Our target is an SRPBCC domain-containing protein from Janibacter anophelis, or possibly one domain of it. The site is mainly a helical surface, bordered by loops and a strand near the N-terminus.

Here is the target sequence: MSTIQDTIERTITVDAPLERVWGLVAEPGWWINTGTLTEHTITWDGDVAAVTDPTHGTFHIRRVEVREPEYIAWRWAAGGTEEGKQVLDTLCEFFVRPTAKGVEVRVVESGWAGFEDTPFVRDNHAANVEGWETEMAALERALVA

And here is the antibody Fv we start from: VH: EVQLVESGGGLVQPGGSLRLSCAASGFSDVPLFMHWVRQAPGKGLEWVGWIDPDTGATDYADSVKGRFTISADTSKNTAYLQMNSLRAEDTAVYYCARGKQILLYWGQGTLVTVSS VL: DIQMTQSPSSLSASVGDRVTITCRASQDISTRLAWYQQKPGKAPKLLIYSVNYLWSGVPSRFSGSGSGTDFTLTISSLQPEDFATYYCQQNFDYPLTFGQGTKVEIK

Predicted starting complex, target first:
């Protein structure tokens, strides 16, 4: 029997300047929205960004590592942090590099295999696979607009 | 474990009405839609429609728009398919399924036969 | 509506065989494709979502590949419990649509 796959991965190539791509990719919690990039209220406490989205509420997202303009990593709660729910602390890594066809952006969200295999975890994994497909497309649209 | 149990199928004459129920249990807190999918005897799968139980939003396949209505009772974890103006081509096993765009969980189905 | 065309419509295979089923979309659906298994008299069951993610409890002999318009389900070593009908489904746009199915039978 299979276990929950540890990683979710998506790659896009964007016809936009590297500096503009990096600017959006490096924004904490840019992927928290309903399918279109939304300006957030962001407040910092050390390396933790409190990102407030009008629809989804506030997320506390920790910046783990930055290698501008090619790499940034965050830890966040993939299923949210509502009281009584398991916290799905995952690592989201963004890799950014210029190519002949444009700027490549690759997301890798990992840590899923460390969770107990429950309906909550399975459903959130499937939702985040759909979510990264949606959000990476939204990032591309925002950058080429 | 997530379980979906359909009920309410049976024999009905053309032009008649029937109401199907889909009782869900053991589901996670992830907000998911309830879908109806049908399969005519010996045929493939046809999506019928969905409801978002949290908002009440719905959408339907063109073949059933105006004749079928999907509703939900969140206090009972139950979705309903009200089928009106039934036609012979509506004869099928009706499944409920739970998911967003991907249908993660399926019930065992209930048979609806539309025949004079 | 997005049409999903599966091939072959049926195939015969022996236990241990590698089986490949294809699915073609009438337009680019990116990676928004799922595979379901259905045994006679039973409901469909999810196997693979978003082209290549195995649903929980699905054996690793199942795999998927493709993007855009052309997609493949592979069973690396067919087992007795794998004789079933397989459906692809696009979730790129409504209405959600399925392929016509591929029946895998014992040789």
């Amino acid at each position: 029997m299979s276990t929950i796959q540890d990683t979710i991965e998506r790659t896009i190539t964007v016809d936009a300047p590297l500096e503009r791509v990096w600017g959006l990719v490096a924004e904490p919690g840019w992927w928290i929205n309903t399918g279109t990039l939304t300006e957030h209220t962001i407040t910092w406490d050390g390396d933790v960004a409190a990102v407030t989205d009008p629809t989804h509420g506030t997320f506390h997202i920790r910046r783990v590592e930055v290698r501008e303009p090619e790499y940034i990593a965050w830890r966040w709660a993939a299923g949210g942090t509502e009281e009584g729910k398991q916290v799905l602390d995952t690592l989201c890594e963004f890799f950014v590099r210029p190519t002949a066809k444009g700027v490549e952006v690759r997301v890798v969200e990992s840590g899923w295999a460390g969770f107990e295999d429950t309906p909550f975890v399975r459903d959130n994994h499937a939702a985040n696979v759909e979510g990264w497909e949606t959000e990476m497309a939204a990032l591309e649209r925002a950058l080429v607009a | 474990e997530v379980q979906l149990v359909e009920s309410g199928g049976g024999l009905v004459q053309p032009g008649g009405s029937l109401r199907l129920s889909c009782a869900a249990s053991g589901f996670s807190d992830v907000p998911l839609f309830m879908h109806w999918v049908r399969q005519a005897p010996g045929k493939g799968l046809e999506w019928v429609g969905w409801i978002d139980p949290d908002t009440g939003a719905t959408d339907y396949a063109d073949s059933v728009k105006g004749r079928f209505t999907i509703s939900a009772d969140t206090s009972k974890n139950t979705a309903y398919l009200q089928m009106n103006s039934l036609r012979a081509e509506d004869t099928a096993v009706y499944y409920c399924a739970r998911g967003k765009q991907i249908l993660l969980y399926w019930g065992q189905g209930t048979l609806v036969t539309v025949s004079s | 509506d997005i049409q999903m065309t599966q091939s072959p419509s049926s195939l015969s295979a022996s236990v241990g065989d590698r089986v490949t089923i294809t699915c073609r979309a009438s337009q680019d659906i990116s990676t928004r494709l799922a595979w379901y298994q259905q045994k006679p008299g039973k409901a469909p069951k999810l196997l693979i979502y978003s082209v290549n993610y195995l649903w929980s409890g699905v054996p690793s002999r199942f795999s998927g590949s493709g993007s855009g318009t052309d997609f493949t389900l592979t069973i690396s070593s067919l087992q007795p419990e794998d004789f079933a009908t397989y459906y692809c489904q696009q979730n790129f746009d409504y209405p959600l649509t399925f392929g016509q199915g591929t029946k895998v039978e014992i040789k």

All the binding outcomes you will meet are predictions, drawn from models of the target and binder in complex. H: and L: mark the heavy and light chains, each numbered sequentially, and residues without a prefix belong to the target. The helical surface runs from P119 to T134 and includes the acidic D123, E130 and E133. Each mutant is built on, and compared with, the best design so far, which we call the template.

We begin with Q to K at position H:101 and R to F at position L:32. The glutamine, in CDR-H3, grazes E130, while the arginine, in CDR-L1, forms a salt bridge with E133 and a hydrogen bond with T134. Predicted binding is weaker. The lysine also just grazes E130, and the phenylalanine only packs on E133. A hydrophobic ring may suit this polar patch poorly, though we cannot separate the two mutations.

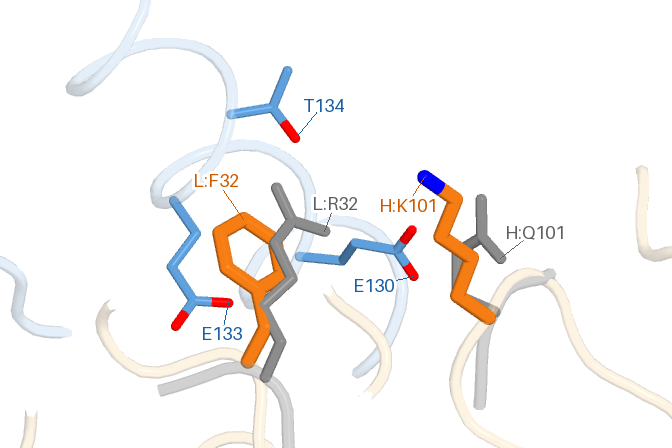
R to F at L:32 and Q to K at H:101 near E130, E133 and T134, with old side chains gray, new ones orange and target residues blue. Dashes in these pictures mark polar contacts in a single prediction; the text follows the consensus of the predictions, so the two can differ.

Now take that same arginine, with R to Q at position L:32, and add S to G at position L:56, where the CDR-L2 serine hydrogen-bonds to D117 and rests on R122. The pair is predicted to be neutral, so the template stays. Glutamine packs on E133, and glycine hardly reaches the target. Apparently the salt bridge is dispensable.

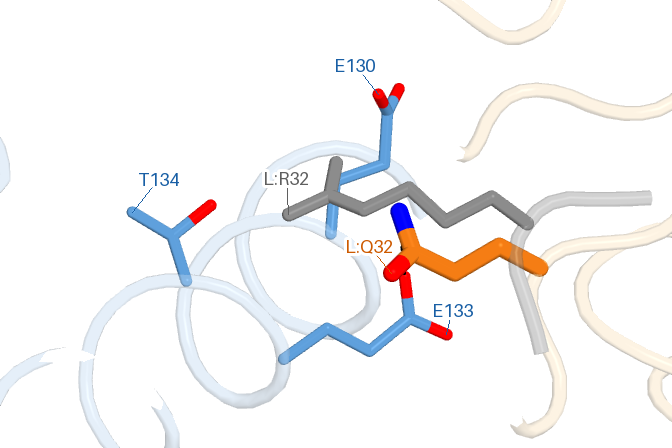
R to Q at L:32, with E130, E133 and T134.

Next come Q to L at position H:101, beside E130, and three CDR-L2 mutations: S to T at position L:50, Y to E at position L:53 and W to E at position L:55. The serine hydrogen-bonds to E133, the tyrosine lies against I8, H125 and V129, and the tryptophan covers R122. The calculation strongly disfavors this mutant, and no reliable pose emerges. Trading aromatic surface for negative charge near an acidic target is a plausible cause, but no single mutation can be blamed.

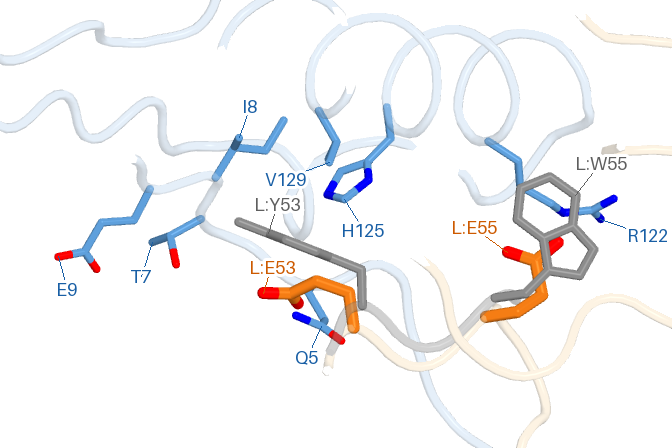
Y to E at L:53 and W to E at L:55, laid onto the template's pose near I8, R122, H125 and V129.

In CDR-H3 we try I to R at position H:102 and L to I at position H:104. The original isoleucine packs on E130 and hydrogen-bonds to it through the backbone, and the leucine sits on D123 and A126. Predicted affinity decreases sharply, and the model cannot place the binder with confidence. Arginine might seem a natural partner for E130, but this spot may need a close nonpolar fit, which either mutation could disturb.

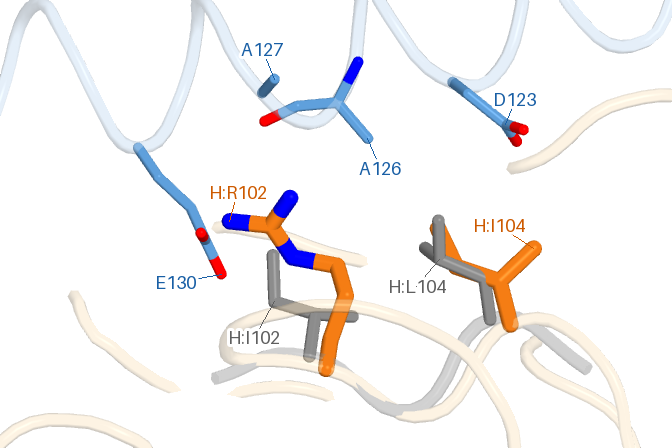
I to R at H:102 and L to I at H:104, laid onto the template's pose near D123, A126, A127 and E130.

Consider L to F at position H:32, in CDR-H1, where the leucine only brushes D123. This mutant comes out ahead in the prediction and becomes the template. The phenylalanine now packs on D123, probably because the larger ring fills space the leucine left open.

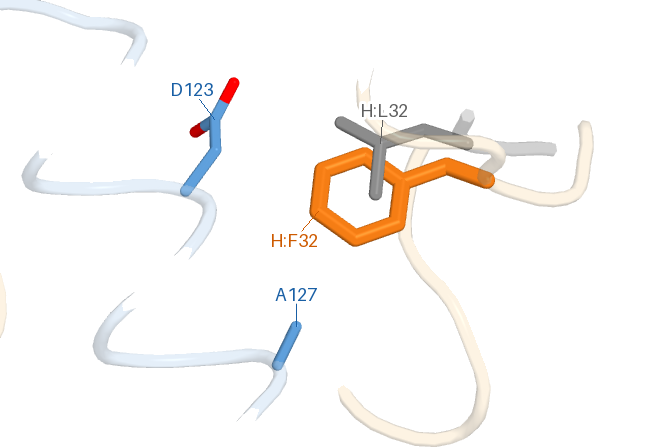
L to F at H:32, with D123 and A127.

On that template we make K to R at position H:100, where the lysine skims E130, and Y to N at position L:53, removing the ring that spans Q5, I8, H125 and V129. With them come R to Q at position L:32 and S to G at position L:56, replacing side chains bonded to E133 and R122 respectively. Predicted binding is stronger, and all four carry forward.

The new arginine remains peripheral, and the glutamine hydrogen-bonds to E133. The smaller L:N53 packs on Q5, while its neighbor L:N52 gains hydrogen bonds to Q5 and L:Y49 gains packing on H125. Perhaps CDR-L2 settles better without the ring, although the credit belongs to the set.

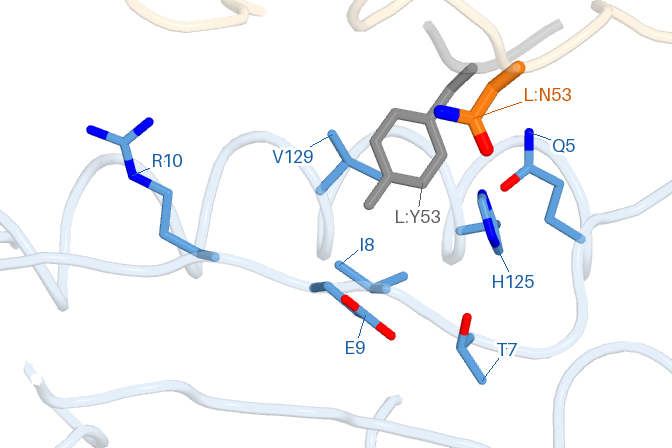
Y to N at L:53, with Q5, I8, H125 and V129.

We turn to V to I at position H:30 and N to D at position L:52. The valine rests on D123, and the asparagine makes those bonds to Q5. The combination is predicted to be deleterious. Yet isoleucine extends its packing to N124, and aspartate keeps the Q5 bonds. A bond from L:S30 to R10 disappears, but the local contacts offer no clear explanation.

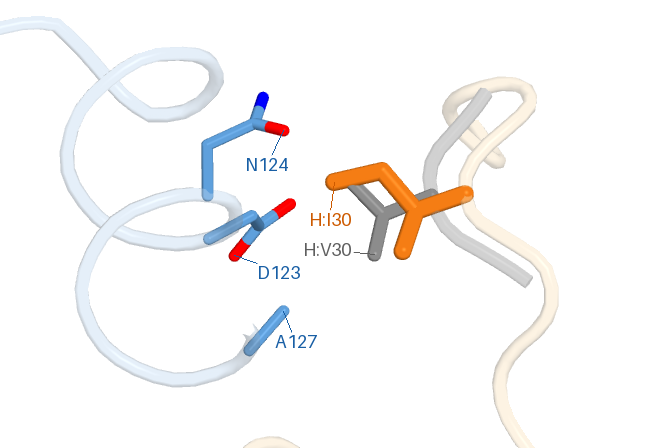
V to I at H:30, with D123, N124 and A127.

Another mutant combines D to Y at position H:29, V to P at position H:30, Q to M at position L:32 and G to S at position L:56. The aspartate lies near the like-charged E82, the valine on D123, the glutamine bonds to E133, and the glycine scarcely meets R122. It comes out far behind in the prediction. Tyrosine makes little contact, proline packs on D123 and N124, and serine returns to R122. Methionine cannot keep the hydrogen bond to E133, and H:S28 loses its bond to D123. Proline may distort CDR-H1, but the causes are entangled.

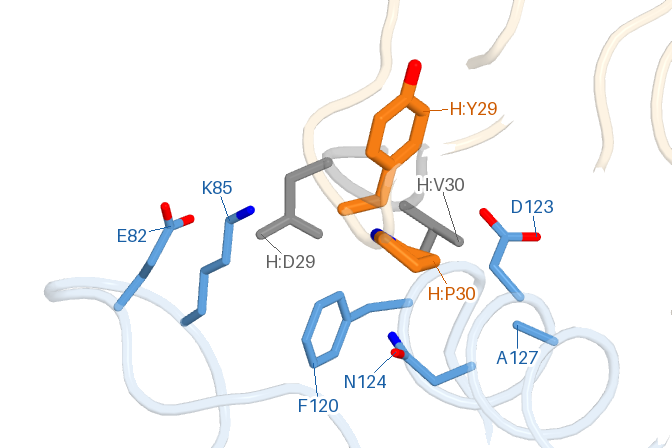
D to Y at H:29 and V to P at H:30, with E82, K85, F120, D123 and N124.

Now we pair Q to K at position H:101 with N to H at position L:91. The glutamine has a backbone hydrogen bond to E130, and the asparagine, in CDR-L3, lightly touches E130 and E133. Predicted affinity increases, giving us a new template. Lysine keeps the bond and adds packing on E130, while histidine stays marginal. H:I102 also reaches A126, L:S50 packs on V129, and L:S30 takes over from L:Q32 in bonding to E133. A snugger fit along the helix is the likely reason. Notice that this lysine also appeared in our first mutant, so a mutation's company matters.

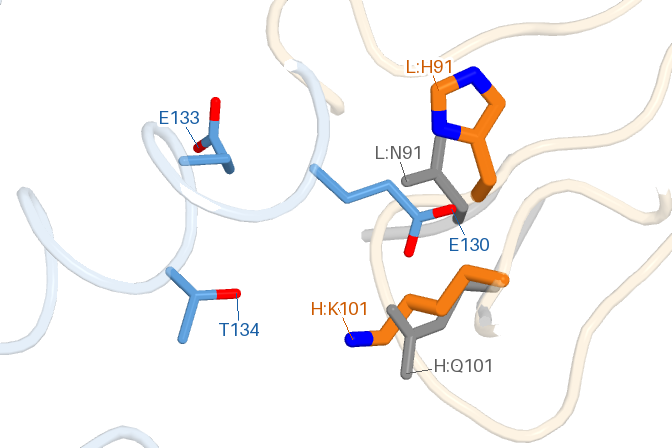
Q to K at H:101 and N to H at L:91, with E130, E133 and T134.

What about I to V at position H:102, where the isoleucine lies across A126 and E130? The calculation disfavors it. Valine retains its E130 contacts but no longer reaches A126, and packing by H:K101, L:S50 and L:F92 is lost. One carbon less may be enough to loosen the fit.

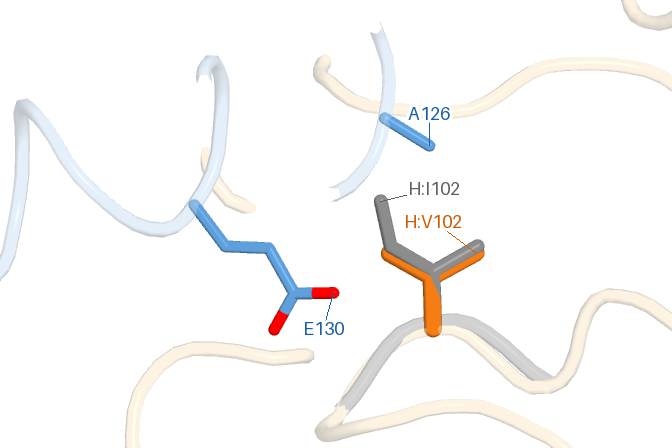
I to V at H:102, with A126 and E130.

Next we make D to H at position H:29, F to E at position H:32, Y to I at position H:105 and W to I at position L:55. The aspartate touches K85, the phenylalanine covers D123 and A127, the tyrosine hydrogen-bonds to D123, and the tryptophan lies on R122. Predicted binding is much weaker, with no trustworthy pose. Removing three aromatic side chains while putting an acid beside D123 could well explain it, though their shares are unknown.

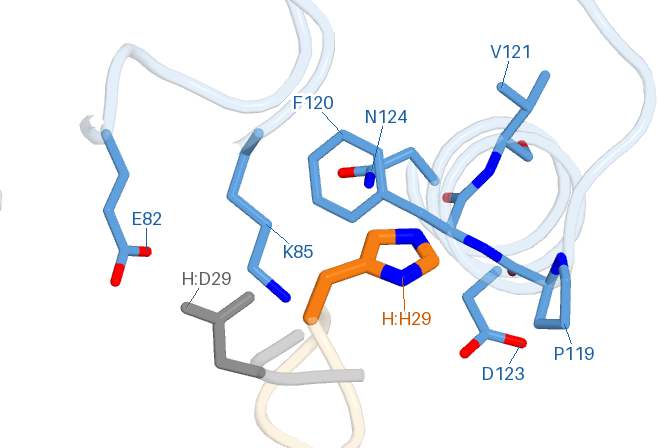
D to H at H:29, laid onto the template's pose near E82, K85, F120 and D123.

We move to the framework, with Y to V at position L:49. This tyrosine hydrogen-bonds to H125 and packs on H125 and A126. The mutation is predicted to be strongly deleterious. Valine makes no lasting contact with the target, and the binder shifts its pose. We can infer that the tyrosine is an anchor, with a reach and a hydroxyl that valine lacks.

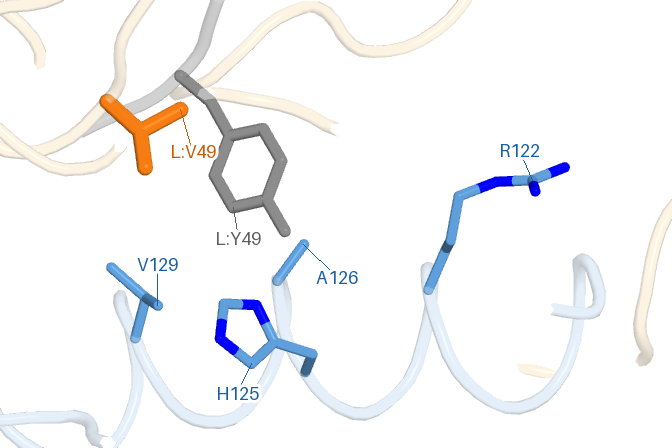
Y to V at L:49, with R122, H125, A126 and V129.

Then there is Q to E at position L:32, where the glutamine packs on E133. Predicted affinity is essentially unchanged, and we keep the template. Glutamate gains a salt bridge to R10 but sits close to E133, so attraction and repulsion may cancel. Some of the packing lost with valine at H:102 goes here too, a caution against reading too much into any one contact.

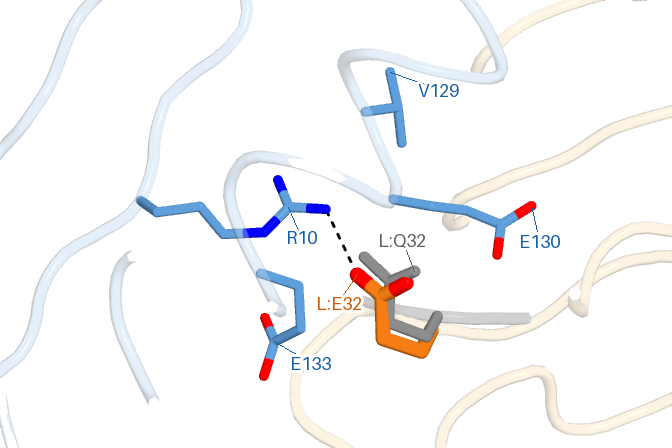
Q to E at L:32, with R10, V129, E130 and E133.

Take F to P at position L:92, in CDR-L3, whose ring rests on E133. The mutant falls behind in the prediction. Proline has no stable target contact, and L:S30 loses its bond to E133. Both the missing ring and a more constrained backbone could contribute.

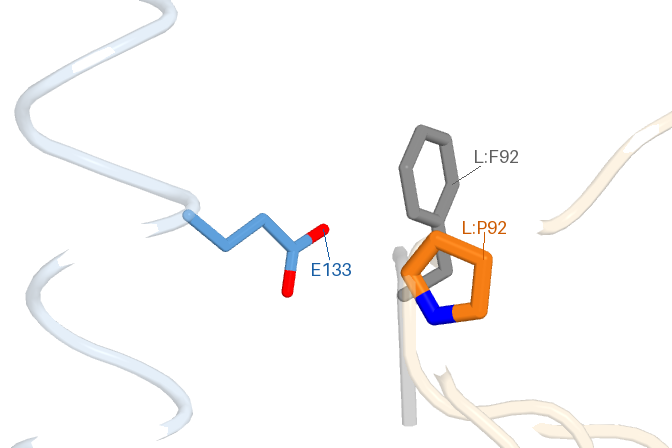
F to P at L:92, with E133.

The best design, then, is the template that gained H:K101 and L:H91, and it also carries H:F32, H:R100, L:Q32, L:N53 and L:G56. Its predicted binding is far stronger than the starting design's, and its interface is modeled with confidence.

Here is its sequence: VH: EVQLVESGGGLVQPGGSLRLSCAASGFSDVPFFMHWVRQAPGKGLEWVGWIDPDTGATDYADSVKGRFTISADTSKNTAYLQMNSLRAEDTAVYYCARGRKILLYWGQGTLVTVSS VL: DIQMTQSPSSLSASVGDRVTITCRASQDISTQLAWYQQKPGKAPKLLIYSVNNLWGGVPSRFSGSGSGTDFTLTISSLQPEDFATYYCQQHFDYPLTFGQGTKVEIK

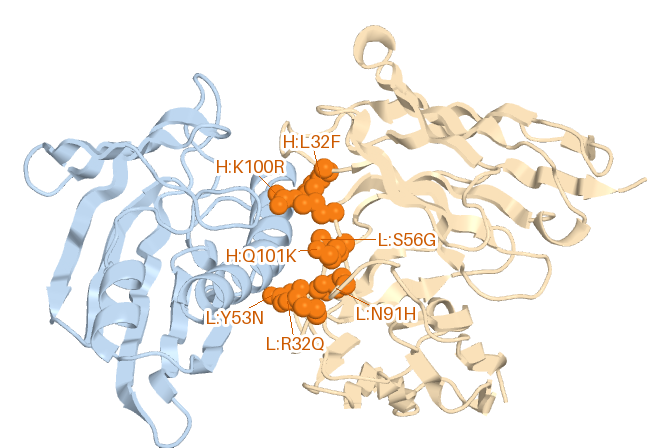
The final complex, with the target pale blue, the binder pale orange and side chains that differ from the start as orange spheres.

So what does this target want? The predictions favor close packing along the helix, even against its acidic residues. Single mutations give the clearest evidence: tyrosine at L:49 against H125 and A126, phenylalanine at H:32 over D123, isoleucine at H:102 across A126 and E130, and phenylalanine at L:92 on E133. With less certainty, they favor keeping H:S28 and H:Y105 bonded to D123, H:L104 on A126 and L:W55 on R122, with lysine at H:101 and asparagines at L:52 and L:53 facing Q5. Position L:32 tolerates polar side chains of varied charge, whereas hydrophobic ones appear only in disfavored mutants.

The predictions argue against shrinking the anchors, and more tentatively against proline in the contact loops or charged replacements for the large nonpolar side chains on the helix. Here, a good fit seems to count for more than an added salt bridge.